# Designing an antibody Fv against COG1872

The target, COG1872 from a hydrothermal vent metagenome: MQREKSSHSDSPTKNYLSPAPDKAGIYLKVILQPGASKEMIVGPYQGSLKVKVNSRPVEGAANKNLVALISKSMHVAKSSIVIKQGKTSRSKVLLIKGITMNEADKYIDAVIAKSNR

The starting heavy and light chains: VH: EVQLQESGPSLVKPSQTLSLTCSVTGDSSKVERLSWIRKFPGNKLEYMGYIIYEGYTEYHPSLKSRISITRDTSKNQHYLQLSSVTTEDTATYYCANLTGNYWGEGTLVTVSA VL: DIVLTQSPATLSVTPGDSVSLSCRASQSIDDDLHWYQQKSHESPRLLIKYASTRESGIPSRFSGSGSGTDFTLSINSVETEDFGMYFCQQSDDEPLTFGGGTKLEIK

Here is the predicted structure of the unmutated complex.
């Protein structure tokens, strides 16, 4: 599916989600805020999904915390999440296997709704 | 509401292909990922693999050479094929949507000469 | 593969007893551990998800605890309907795996 934003949806267009071209699942763009005291998906930020993680001292640890949080939020195994771009950057692109665009969209909305309470 | 129901032959001969169908009824839009799980005699459970709506599959490595999971979205059906079966493939087979906690009733398949 | 080791294999109790079932993972799986009950001729029934969160409709006598490698399912005051098999299942890493089960039976 092309990365064009849906114009027929009742929901806002989500720039941080796109179908993976290899049929494996979806791409998720994130921007990571490491060193936070609370791990959470915050919400949309400049075409990415802002995510706070608790790990501060090691880039590998921040990546592990991000993968764990996304795994729990999207109900996929940690091994189904691959950091495709930005392993050493706060701006990352994740491949999430075994999940549909519709599922990812609903799960992210639900998690954002919980975070905003 | 979602209901899952397995169907297919209960007896398969060794070296043949085991073929099962999972029929999805009710709000089928909630079943976007469908898994197959089997329970062996002795109560051992094995996760076999899954398929998502777009057709992507992942299989347990020990089964990868023999397993095929497919679906027909127009019929709301999913299919399991397991080739070259032996008596060790005798089990109760379930289809499930694990994230939604929907399980089929299970169907016993016996592999016997 | 992540191996889940359940103990004991069989637990014989009288209704009204309180029991604990153990599940140990071969590596840390954080809280990605789920508990199922399976009675004869039935499909698995999800009891506890993510180590400690009770599934909707599950009686409060069921509770789960643990993280990392050691997990416990507790049943406070066992009822006659609770007898059957109990399985733990991890969702941390593919392939998903189940424990060997604990049979809860009447003494």

The site on the target includes loop residues K23, A24, H75–A77 and G98–T100, strand residue K97, and helical residues such as K72, K78, S79, N102 and E103. The heavy chain mostly faces K97–E103, while the light chain covers the lysine-rich stretch from K72 to S79. Numbering is sequential along each chain. All structures and binding outcomes here come from computation, not measurement.

## The heavy chain around target G98

Problem: Would heavy R33Y, in CDR-H1, disrupt predicted binding?

Solution: Yes, severely. Arginine hydrogen-bonds to the backbone of target H75 and G98, whereas tyrosine yields no reliable model of the complex. A rigid ring probably cannot mimic a flexible, positively charged donor.

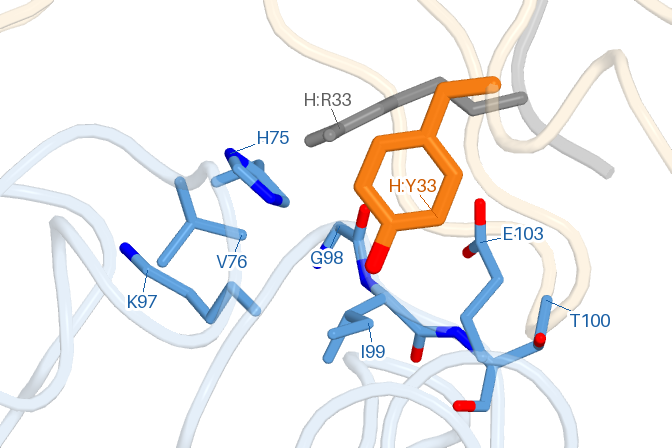
Heavy R33Y laid onto the earlier pose near target H75 and G98, with the old side chain gray, the new one orange and target residues blue. The close-ups each come from a single predicted structure, whose polar contacts are dashed; the text goes by what most predictions agree on, which may be fewer bonds.

Problem: Is the heavy E54N candidate, altered in CDR-H2, a stronger binder in the model?

Solution: No, far weaker. Glutamate rests against target T100, and with asparagine no dependable pose emerges. Lost reach or lost negative charge near target K23 could be responsible.

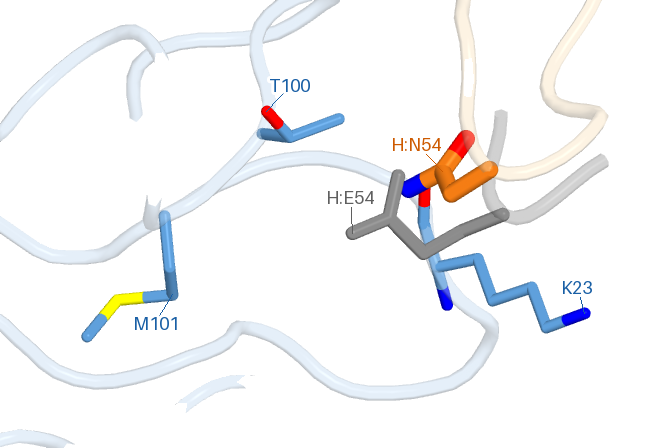
Heavy E54N beside target K23, T100 and M101.

Problem: A quick check on heavy Y50W, in CDR-H2: predicted gain, loss or wash?

Solution: Loss. Both rings lie against target G98, but the pose shifts with tryptophan. Glycine lets a ring approach the backbone closely, and the larger ring may upset that fit.

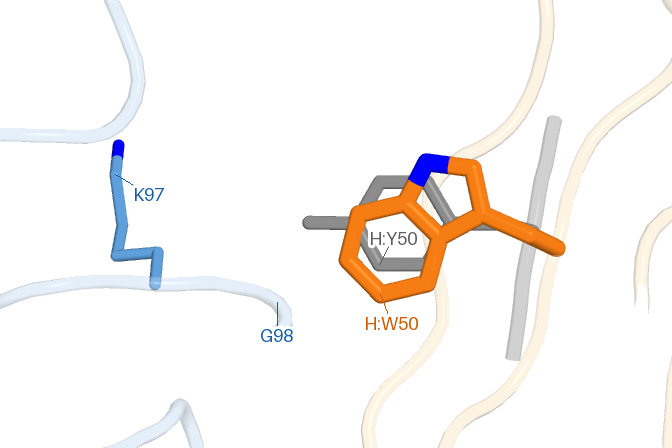
Heavy Y50W beside target K97 and G98.

## CDR-L1 and CDR-H1

Problem: Does light D32S, in CDR-L1, reduce predicted affinity?

Solution: No, it raises it, and the swap joins the running best. Aspartate forms a salt bridge with target K78, while serine has no lasting contact. Light D30 and D92 already pair with that lysine, so thinning the crowded acids may relieve repulsion.

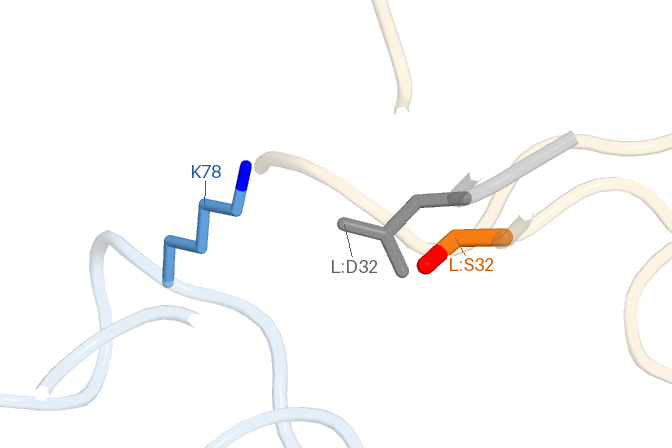
Light D32S beside target K78.

Problem: Would heavy R33M disrupt modelled binding?

Solution: Yes, badly. Arginine's hydrogen bonds to the backbone of target H75 and G98 give way to an uncertain pose. Methionine is long and flexible but uncharged, suggesting that reach alone is insufficient.

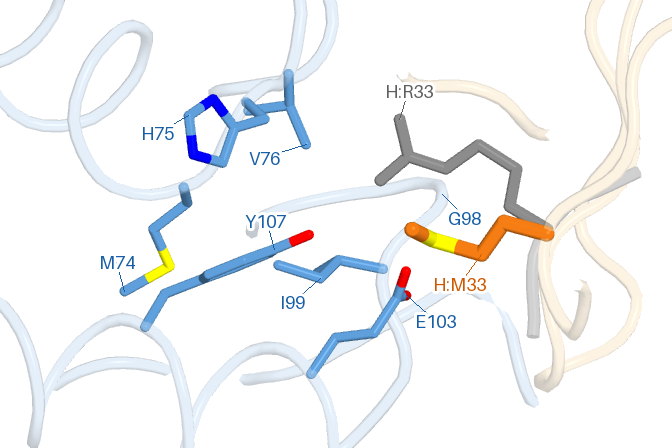
Heavy R33M laid onto the earlier pose near target H75, G98 and E103.

Problem: Is heavy S29P, in CDR-H1, predicted to bind more strongly?

Solution: Yes, and it becomes the running best. Serine only grazes target E4, and proline makes no steady contact, so the contacts do not explain the gain. Proline may stiffen the loop carrying heavy E32 and R33.

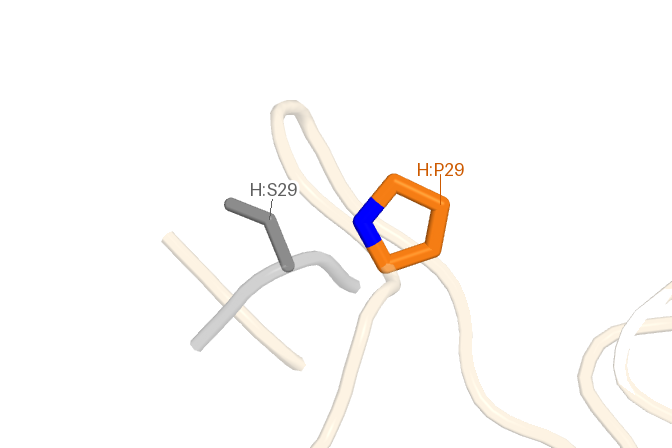
Heavy S29P, with the old binder laid onto the new pose and no target residue close enough to draw.

## CDR-H2, CDR-L3 and CDR-H1

Problem: Heavy Y56I, in CDR-H2: computed gain, loss or wash?

Solution: A large loss. Tyrosine spreads across target A24, K97 and G98, while isoleucine meets only target K23. A branched side chain seems a poor substitute for a broad, flat ring.

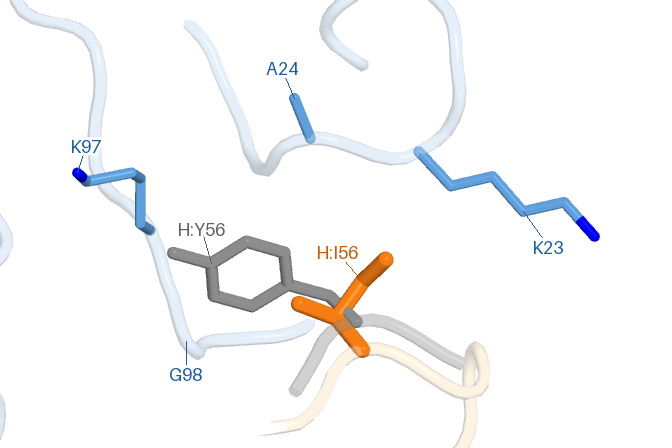
Heavy Y56I beside target K23, A24, K97 and G98.

Problem: Does light S91D, in CDR-L3, lower the expected affinity?

Solution: Yes, it does. Serine brushes target V76 and A77, and aspartate brushes only A77. The new charge finds no partner and may repel the neighboring light-chain acids.

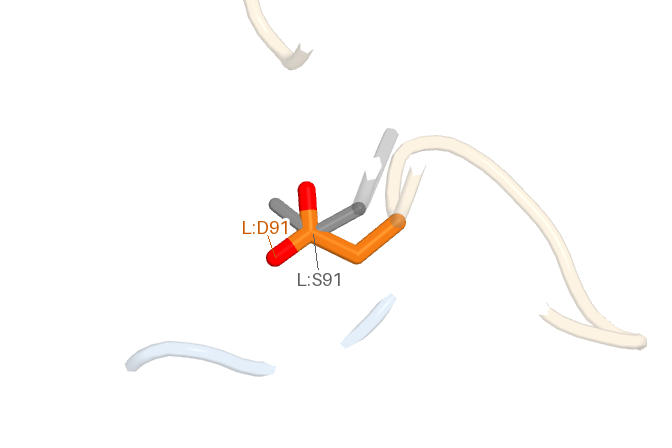
Light S91D, with no target residue close enough to draw.

Problem: Would heavy R33S disrupt binding in the model?

Solution: Yes, though less than tyrosine or methionine. In the running best, arginine hydrogen-bonds to the backbone of target M74, H75 and G98 and forms a salt bridge with target E103. Serine merely skims E103. Heavy T99 also loses target H75, while light E94 gains a hydrogen bond to target S80. Serine may avoid forcing uncharged bulk into this polar spot, but it cannot replace arginine's bonds.

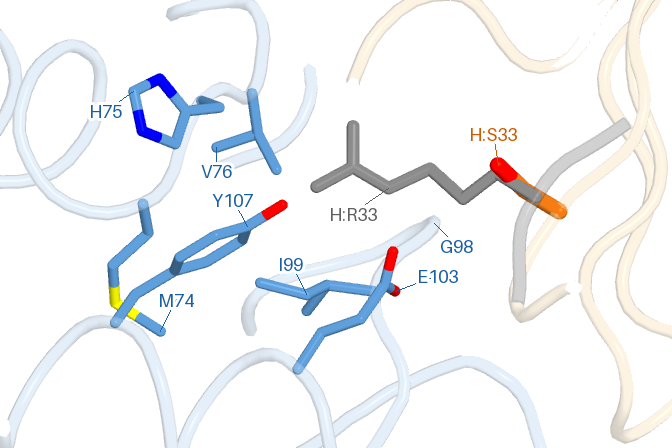
Heavy R33S beside target M74, H75, G98 and E103.

Problem: Is light S91I a stronger predicted binder?

Solution: No, it is about level, so serine stays. Both side chains make only glancing contact with target V76 and A77. Since added bulk is tolerated, aspartate's penalty more likely comes from charge.

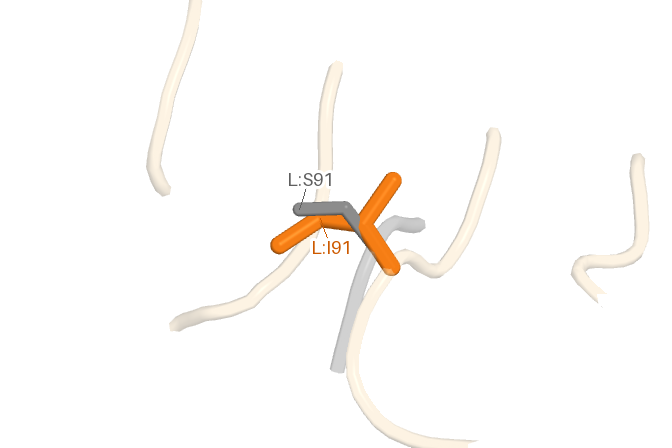
Light S91I, with no target residue close enough to draw.

## Around target S79 and G98

Problem: Is light D93S, in CDR-L3, a predicted gain, loss or wash?

Solution: Gain, and it is carried forward. Aspartate hydrogen-bonds to target S79, whereas serine only brushes target A77 and S79. Losing a bond does not explain the improvement, but removing the acid between light D92 and E94 may ease repulsion.

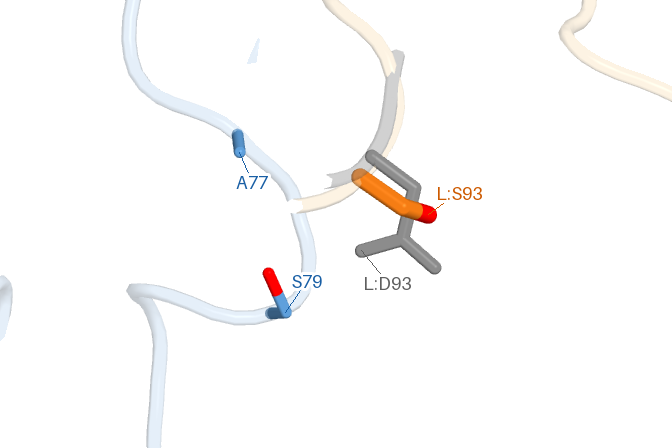
Light D93S beside target A77 and S79.

Problem: Does heavy R33K reduce computed affinity?

Solution: No, it leaves it about as is, and arginine stays. Lysine keeps the hydrogen bond to target G98's backbone that arginine makes in the running best. Set against tyrosine, methionine and serine, this points to a need for a long, positive donor.

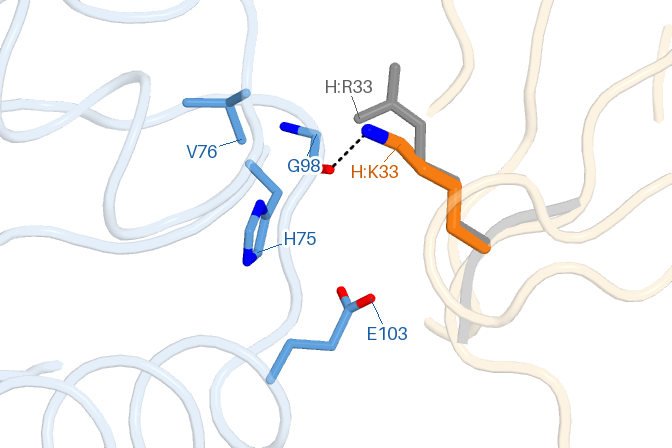
Heavy R33K beside target H75, G98 and E103.

Problem: Would light E94Y, in CDR-L3, disrupt predicted binding?

Solution: No, binding looks undisturbed, and the running best stands. The hydrogen bond to target S79 survives, presumably because it uses the binder's backbone. Tyrosine adds packing against target A77. Meanwhile heavy R33 trades its bond to target G98 for bonds to the M74 and H75 backbone and packing against E103, with no net benefit.

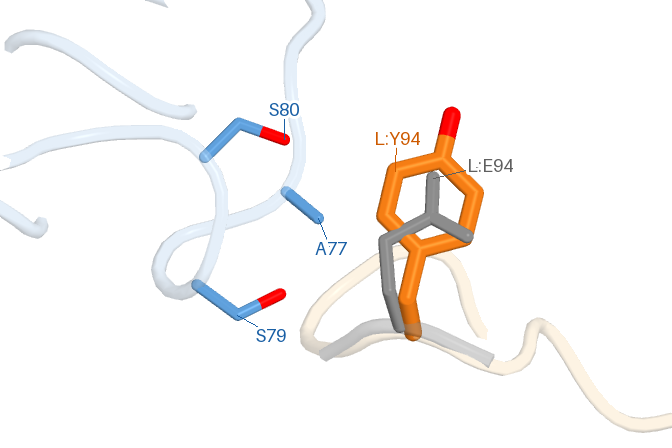
Light E94Y beside target A77, S79 and S80.

## The heavy chain around target T100

Problem: Is heavy I52H, in CDR-H2, expected to bind more tightly?

Solution: No, much more weakly. Isoleucine nestles against target G98 and T100, while histidine gives no trustworthy pose. A polar ring probably fits this snug spot poorly.

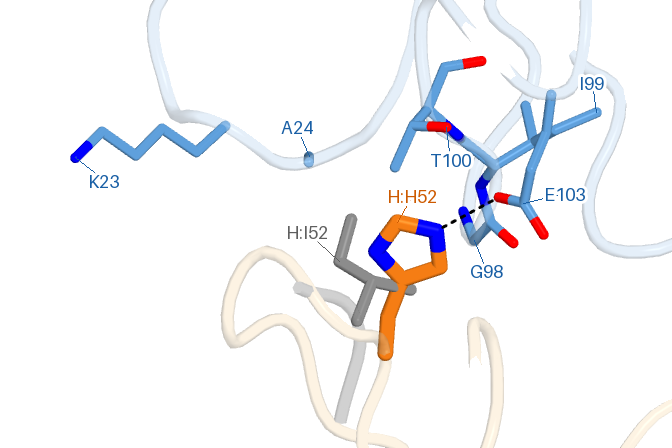
Heavy I52H beside target G98, I99 and T100.

Problem: And heavy I52V: modelled gain, loss or wash?

Solution: Loss, though milder than with histidine. Valine keeps isoleucine's contact with target G98 but loses T100. It stays nonpolar, yet appears one carbon too short to span both.

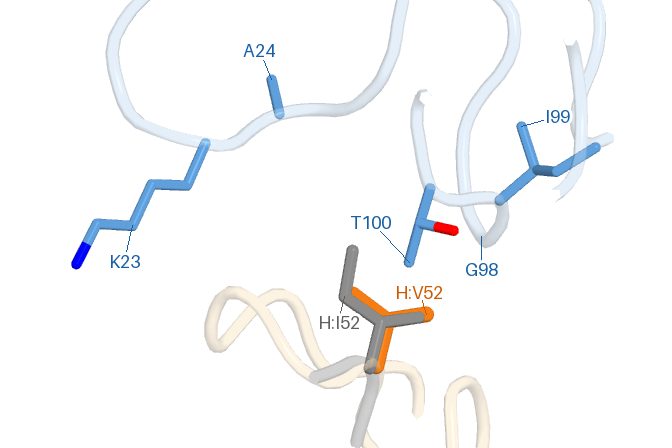
Heavy I52V beside target G98, I99 and T100.

Problem: Does heavy E32D, in CDR-H1, reduce predicted affinity?

Solution: No, it is essentially unchanged, so glutamate stays. Both acids hydrogen-bond to target T100 and N102, rest against T100 and E103, and sit near E103's like charge. Heavy R33 gains a bond to target H75's backbone and a salt bridge with E103, without improving the outcome.

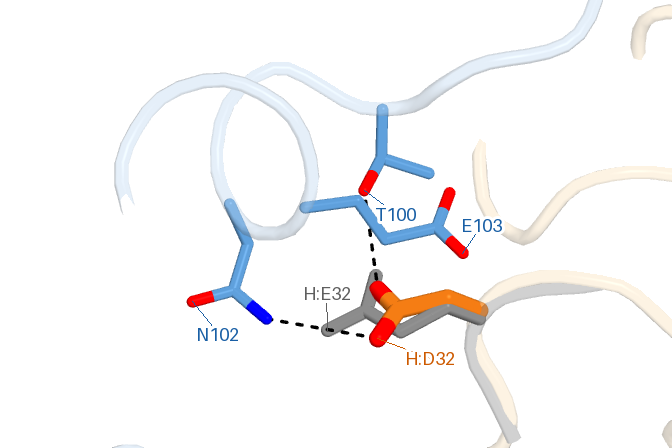
Heavy E32D beside target T100, N102 and E103.

## The whole interface

The best design combines light D32S, heavy S29P and light D93S. It is predicted to bind far better than the start, with a confidently modelled interface.

Its sequences: VH: EVQLQESGPSLVKPSQTLSLTCSVTGDSPKVERLSWIRKFPGNKLEYMGYIIYEGYTEYHPSLKSRISITRDTSKNQHYLQLSSVTTEDTATYYCANLTGNYWGEGTLVTVSA VL: DIVLTQSPATLSVTPGDSVSLSCRASQSIDDSLHWYQQKSHESPRLLIKYASTRESGIPSRFSGSGSGTDFTLSINSVETEDFGMYFCQQSDSEPLTFGGGTKLEIK

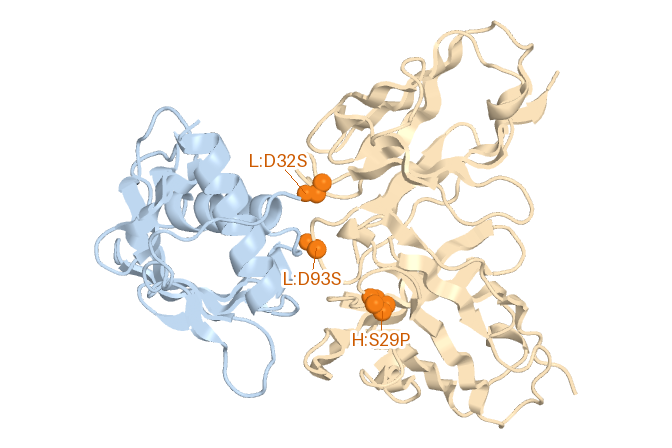
The final complex, with the target pale blue, the binder pale orange and side chains that differ from the start as orange spheres.

The predictions favor a closely fitted heavy chain around target G98 and T100: arginine or lysine at 33 to bond with the backbone, tyrosines at 50 and 56, isoleucine at 52 and glutamate at 54. Either acid serves at heavy 32, and proline is favored at heavy 29.

In the light chain, D30 and D92 pair with target K78, D31 pairs with K72, and Y50 meets K72 and H75, although none of these is varied. Serine is favored over aspartate at light 32, 91 and 93, while light 94 accepts glutamate or tyrosine.

The models argue against losing the positive charge at heavy 33, reshaping the CDR-H2 side chains that meet the target, and crowding the light chain with acids, even opposite a lysine-rich surface.